User: The target is antitoxin epsilon, a bacterial protein, and the binder is an antibody Fv.

Target sequence: MKLDYRKTFEIEIINEFQSAIHSKMLNFVLNNKFDKSDSKNPQTNLLNQLSNMNQINLFKLSLEELEAYHEYLRAIKKYADSIT

Starting Fv: VH: QLQLQESGPGLVKPSETLTLTCTVSGGSISSGVSDFVWIRQPPGKGLEWIGHIFRSGIAFYNPSLKSRVTVSVDTSKNQFSLKLNSVAATDTALYYCARLIVEDDGKYRMIWGQGTLVTVSS VL: QSALTQPASVSGSPGQSITISCTGTSSNIGRYNYVSWYQQHPGKAPELMIYKTSRRSSGVSDRFSGSKSGNTASLTISGLQAEDEADYYCSSSTNSNNEVFGGGTKLTVL

Computed backbone of the complex, before any changes:
Amino acid sequence: MKLDYRKTFEIEIINEFQSAIHSKMLNFVLNNKFDKSDSKNPQTNLLNQLSNMNQINLFKLSLEELEAYHEYLRAIKKYADSIT
Amino acid sequence: QLQLQESGPGLVKPSETLTLTCTVSGGSISSGVSDFVWIRQPPGKGLEWIGHIFRSGIAFYNPSLKSRVTVSVDTSKNQFSLKLNSVAATDTALYYCARLIVEDDGKYRMIWGQGTLVTVSS
Amino acid sequence: QSALTQPASVSGSPGQSITISCTGTSSNIGRYNYVSWYQQHPGKAPELMIYKTSRRSSGVSDRFSGSKSGNTASLTISGLQAEDEADYYCSSSTNSNNEVFGGGTKLTVL
């Protein structure tokens, strides 16, 4: 598959943001001994949502879709910061 | 503070191979989103992209140089490198390494080495 | 010859606004929203000012703004200051999966 520089750059950004946010939420949930099954807890709820987002095949997205997803992850990071 | 420093020969003979190394200090090249870049500037002239490499090892090259150029990353030495084969007088230039970083707020920041002059002459 | 065309020089007086143009084709500037602008003072490395056509790099003054229309991108510097005197380069992504630079513009502050 021929790689596109701009799509590759956006995928690199997305992967780093996803990994960083996921790790932050997981560590916070574990360190505070939250019940991971409690869907009313915003911290565990976000952690579960982040785990589901890892199933998206980024290589099938257009550059525009990747850019939009990147902006969405930035908002998620801001929210994650506010609840931790 | 995060800093980049080019190193390599200042004089290379025609047809030989130029190798330059960019050493990163004040931070790891394995952390964050980074696009590692080589750019050159012939004396008194404009800028020219040489190539890019991501931390993943995926690289992209200027098509006019692609047959002669390789960029690489060595995470154990906190370095990335440029190799340019079969140099000619037209390869005489100031060579810059640079690192394009995406900050936590989504803004880009680009950090440059000071540049190293490479002269190709008999 | 540079893939992107810039004027060789522009000048302005302190406090004025100036614009530097960067003209390409439908295969680069006209196709992508990936124009960058670089400032280079004599004897120093370039500095990224604008990326993705209109976004300012971290720490860059809001006196610097970027835009494009059709195949032409523009860098505008408002409130011109003596330290803005430098060489300015545009760059753009192309449909050949590479980056190209303009030839550069020398800005003189009178």

Where do they meet?

Model: At a mostly helical site, where the target's Y5, F9 and I13 lie among charged residues such as R6, E12 and E16. H: and L: mark the binder's heavy and light chains, unprefixed residues are the target's, and numbering is sequential along each chain. All structures and binding changes here are computed, with no measurement to confirm them.

User: If the H:I58V/H:G106Y/L:N97Y variant were made, would it lose grip?

Model: Yes, its predicted grip loosens, so the start remains the incumbent, our best design so far. H:Y106 in CDR-H3 reaches F17 and R74, but the shorter H:V58 gives up packing on L3 and T8, and L:Y97 loses hydrogen bonds to the target's L3 and Y5 backbone. Those losses may outweigh the gain.

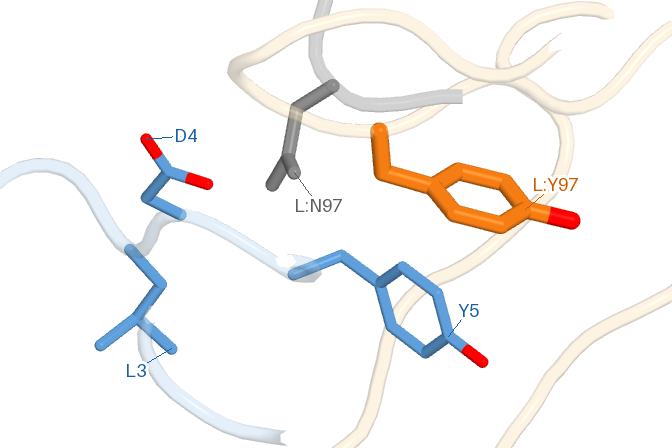
L:N97Y beside target L3, D4 and Y5, with the old side chain gray, the new orange and target residues blue. Here and below, any dashes link polar atoms that lie close in one sampled model; the discussion ignores those that don't recur across predictions.

User: Would swapping the incumbent for H:F60V/H:G106E/L:S93D improve our hit?

Model: No, a setback is predicted. H:F60 in CDR-H2 normally covers target L3, D4, Y5 and T8, while L:S93 hydrogen-bonds to R6. The variant cannot be placed reliably, so its contacts offer no explanation.

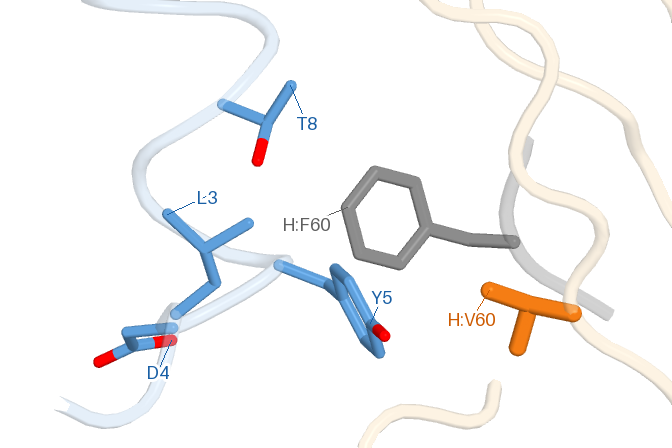
H:F60V with target L3, D4, Y5 and T8.

User: Is H:D35Y/H:F60Y/H:R109K likely to strengthen binding?

Model: No, it is predicted to be about neutral, and the incumbent stays. H:Y35 trades a Y5 hydrogen bond for packing on F9. H:Y60 hydrogen-bonds to T8 and the target's L3 backbone, but H:S56 loses its bond to E12. Position H:109 stays off the interface. Gains and losses may cancel.

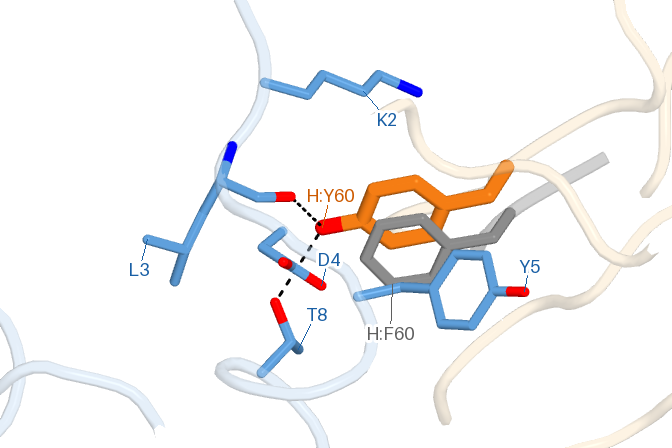
H:F60Y with target K2, L3, Y5 and T8.

User: Does H:S56H/L:N97W/L:E99Q reduce the binder's hold?

Model: No, the modelled hold is about the same, so nothing is adopted. Hydrogen bonds to E12 and the target backbone go, along with L:E99's salt bridge to R6. New packing, including L:W97 on K2 and L:Y32 on R6, may compensate.

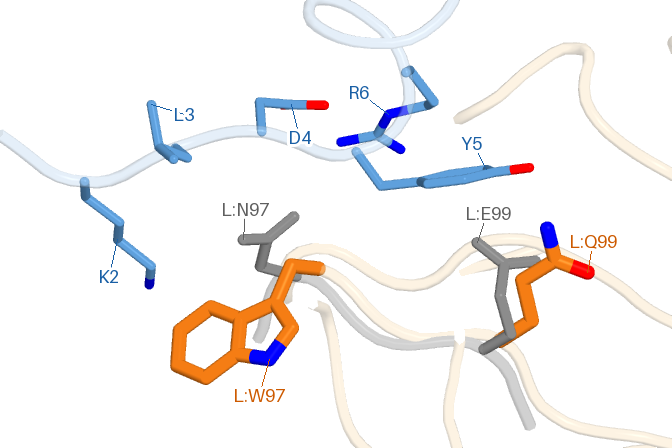
L:N97W/L:E99Q with target K2, Y5 and R6.

User: Does H:R55K/L:T94S help or hurt?

Model: It helps in the prediction and becomes the incumbent. The contacts do not clearly say why: lysine only grazes E16, where arginine forms a salt bridge, and position L:94 has no lasting contact. Elsewhere, H:V33 adds packing on E12, and H:D35 on F9.

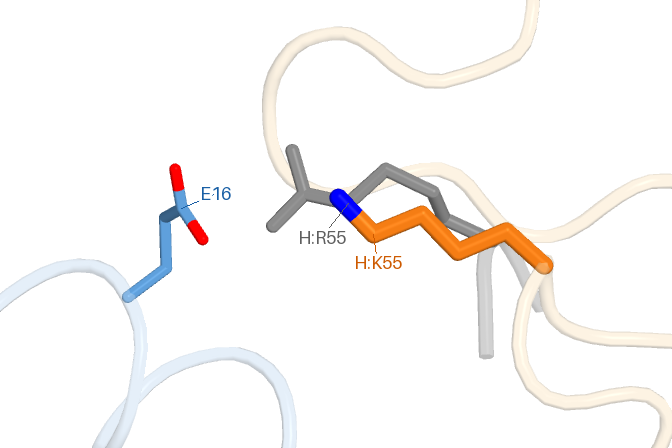
H:R55K with target E16.

User: Does H:V33Q/H:F60V make the binder stickier?

Model: No, it is predicted to be far less sticky. H:V33 in CDR-H1 rests against F9, E12, I13 and E16, and H:F60 against D4, Y5 and T8. Making one polar and shrinking the other could disrupt both patches, though the variant has no dependable pose.

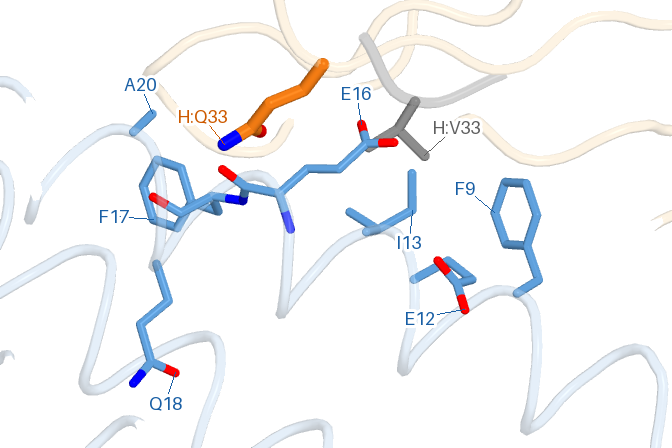
H:V33Q with target F9, E12, I13 and E16.

User: Would an H:F60H/H:D105E variant lose grip?

Model: Yes, its computed grip loosens greatly. H:H60 keeps Y5 but loses D4 and T8, while position H:105 retains its backbone hydrogen bond to R74. The smaller, more polar ring is a plausible cause, but the replacements are not separated.

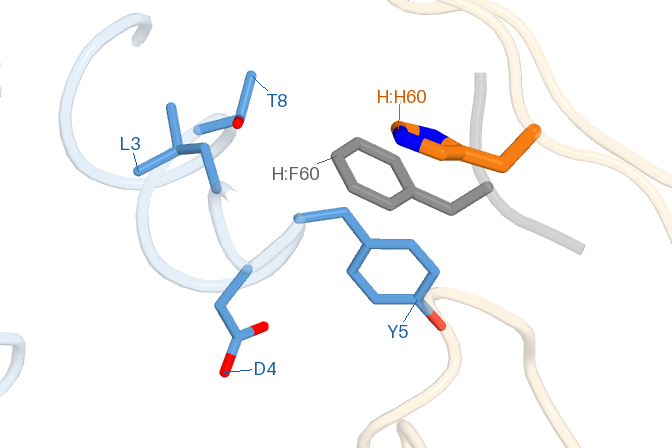
H:F60H with target D4, Y5 and T8.

User: Would H:V33Y/H:Y108L/L:S93D improve on the incumbent?

Model: No, it is an expected setback. L:D93 gains a salt bridge to R6 and H:L108 still meets F9, but H:Y33 loses F9, and H:D35 loses both Y5 and F9. The added charge pair apparently cannot offset disturbed packing around these rings.

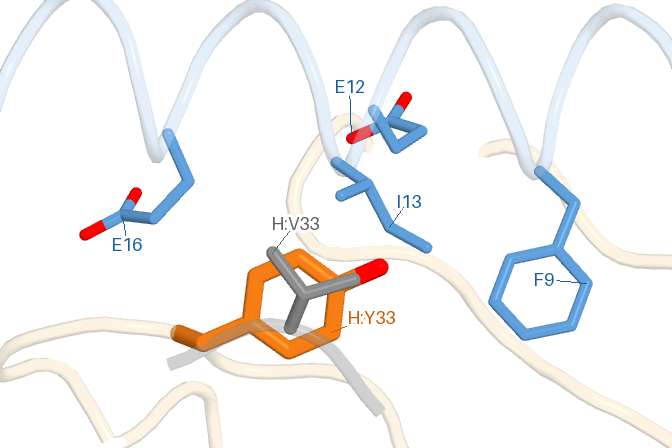
H:V33Y with target F9, E12, I13 and E16.

User: Is H:F60N/L:N97D/L:E99R likely to bind more strongly?

Model: No, weaker binding is predicted. H:N60 leaves the target, L:D97 loses the hydrogen bond to Y5's backbone, and L:R99 cannot pair with the likewise positive R6. New salt bridges to K77 and E67 seem insufficient.

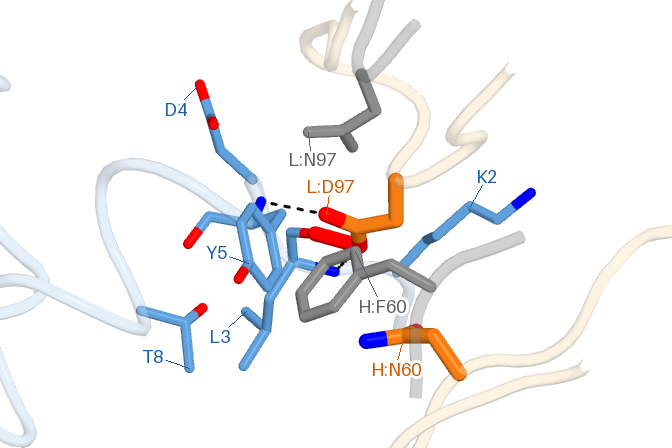
L:N97D/H:F60N with target D4, Y5 and T8.

User: Does H:S56Y/L:Y34W weaken the hold?

Model: Yes, the predicted hold is reduced. L:Y34 in CDR-L1 hydrogen-bonds to E10 and E67, whereas tryptophan keeps only the packing on R6, suggesting that a hydroxyl suits this acidic patch. Position H:56 just brushes E12 either way.

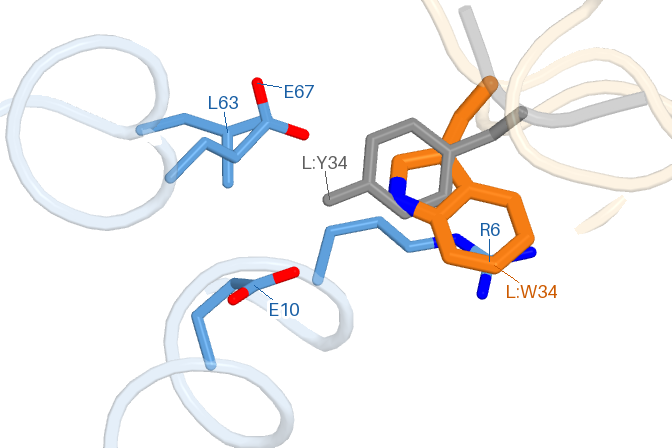
L:Y34W with target R6, E10 and E67.

User: Does H:D35E/H:F60I help or hurt?

Model: It hurts predicted binding badly. Lengthening H:D35 might spoil its hydrogen bond to Y5, and isoleucine lacks the flat ring that H:F60 lays against that same residue. Without a trustworthy pose, this is conjecture.

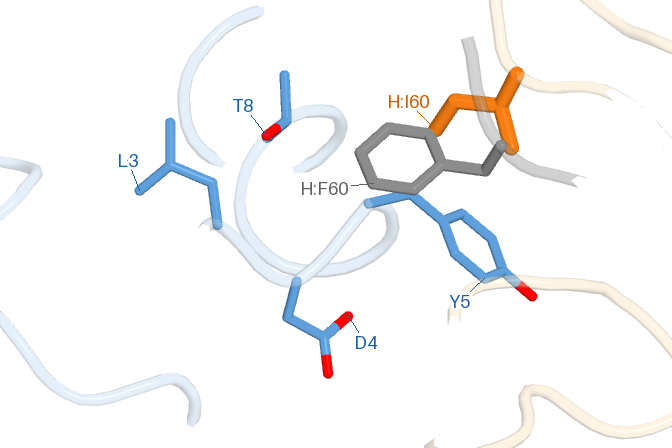
H:F60I with target D4, Y5 and T8.

User: Does H:K55I/H:F60L/L:E99T make it stickier?

Model: No, much less sticky in the model. H:I55 loses a faint E16 contact, H:L60 exchanges D4 and T8 for target L3, and L:T99 abandons Y5 and R6. R6 also loses its bond to L:S93, so both packing and polar pairing probably suffer.

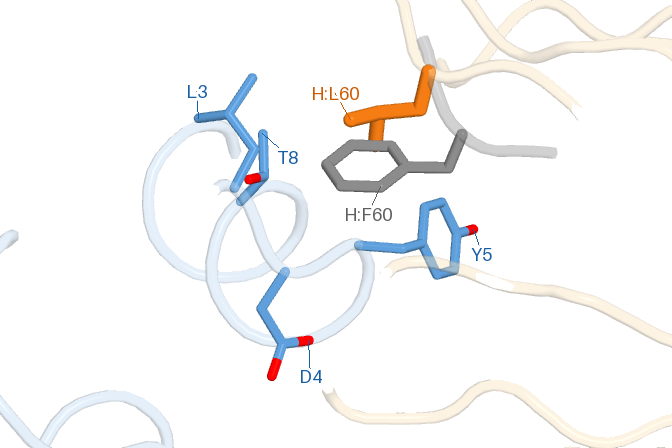
H:F60L with target L3, D4, Y5 and T8.

User: If L:N28D/L:S57P/L:N95S were made, would it lose grip?

Model: No, its predicted grip tightens, making it the incumbent. The contacts leave this unexplained. None of the old side chains touches the target steadily, only L:S95 among the new ones skims R6, and L:R55 loses its salt bridge to E71.

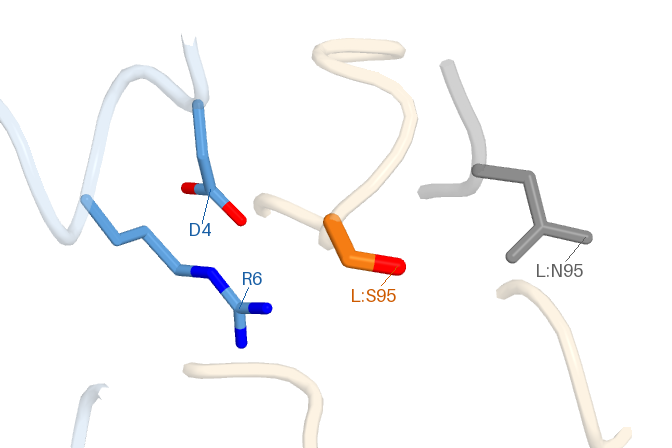
L:N95S with target D4 and R6, the old binder overlaid on the new pose.

User: Would switching to H:D35Y/H:I58T/H:L100G improve our hit?

Model: Yes, an improvement is predicted, and it becomes the incumbent. H:Y35 lies against F9 and I13, giving up a Y5 hydrogen bond as H:H52 gains one. H:T58 trades packing on T8 for a hydrogen bond to E12, and H:G100 withdraws from F9. Removing leucine may make room for tyrosine, which would fit H:D35Y appearing earlier in a neutral variant, but no replacement can be credited alone.

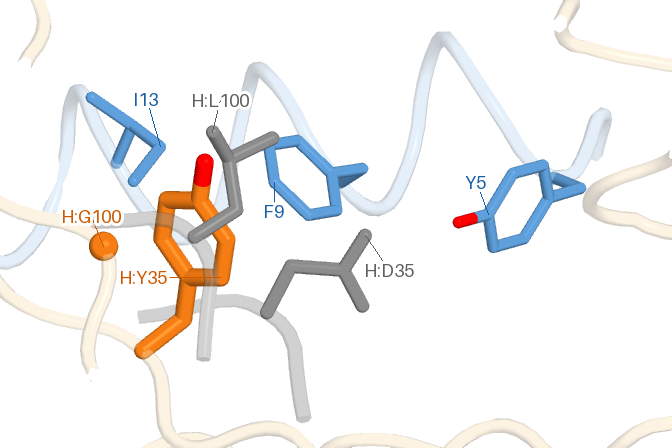
H:D35Y/H:L100G with target Y5, F9 and I13.

User: Is H:F36L/H:T58S likely to strengthen binding?

Model: No, it is expected to weaken it. Serine preserves the E12 contacts, and position H:36 has no steady contact either way, yet H:H52 lets go of Y5. An indirect change in loop support is possible.

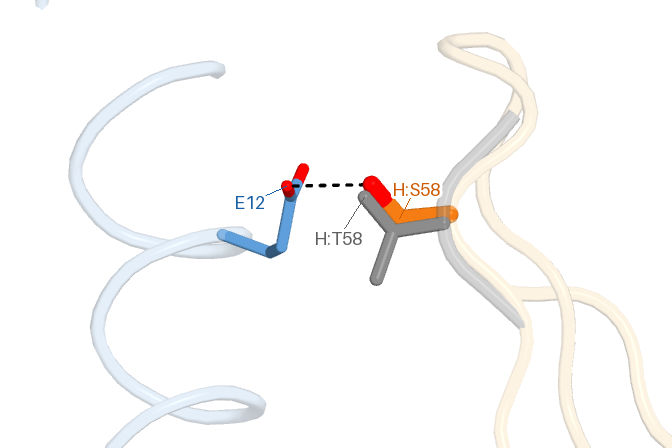
H:T58S with target E12.

User: Does H:F60Y/L:T53V reduce the hold?

Model: Yes, the computed hold is reduced. H:Y60 keeps Y5 but loses T8, while position L:53 remains off the interface. Tyrosine hydrogen-bonds to T8 in the earlier neutral variant, so its fit may depend on its surroundings.

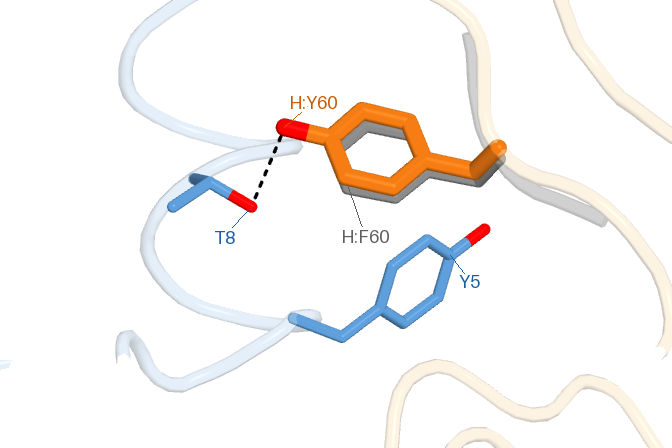
H:F60Y with target Y5 and T8.

User: Which design is best overall?

Model: The incumbent combining H:R55K/L:T94S, L:N28D/L:S57P/L:N95S and H:D35Y/H:I58T/H:L100G. Its predicted binding is far better than the start's, with a confidently modelled interface.

Final Fv: VH: QLQLQESGPGLVKPSETLTLTCTVSGGSISSGVSYFVWIRQPPGKGLEWIGHIFKSGTAFYNPSLKSRVTVSVDTSKNQFSLKLNSVAATDTALYYCARGIVEDDGKYRMIWGQGTLVTVSS VL: QSALTQPASVSGSPGQSITISCTGTSSDIGRYNYVSWYQQHPGKAPELMIYKTSRRPSGVSDRFSGSKSGNTASLTISGLQAEDEADYYCSSSSSSNNEVFGGGTKLTVL

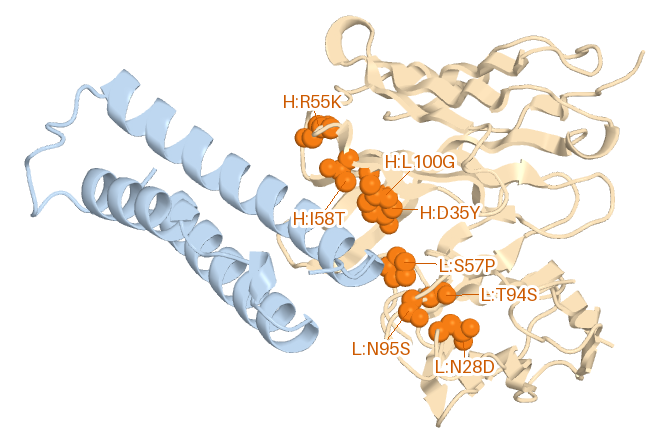
The final complex, with the target pale blue, the binder pale orange and changed side chains as orange spheres.

User: What does this target want from a binder?

Model: The predictions favor aromatic and nonpolar cover for its helix: H:F60 on Y5 and T8, H:H52 on Y5 and F9, H:Y35 and H:F54 on F9 and I13, and compact H:V33 on I13 and F17. H:Y35 does best in a design that also has glycine at H:100.

Around that core they favor polar partners: hydroxyls at H:56 and H:58 for E12, L:S93 and L:E99 for R6, and positive charges at H:55 for E16 and L:52 for E10 and E67. Tyrosine at L:34 sits against R6 and E10.

They argue against replacing H:F60, especially with aliphatic or small polar residues, and against enlarging H:V33 or L:Y34 or reversing the charge at L:99. These cautions all come from combined replacements. An extra salt bridge is no guarantee of better predicted binding, particularly when packing around Y5 and F9 is lost.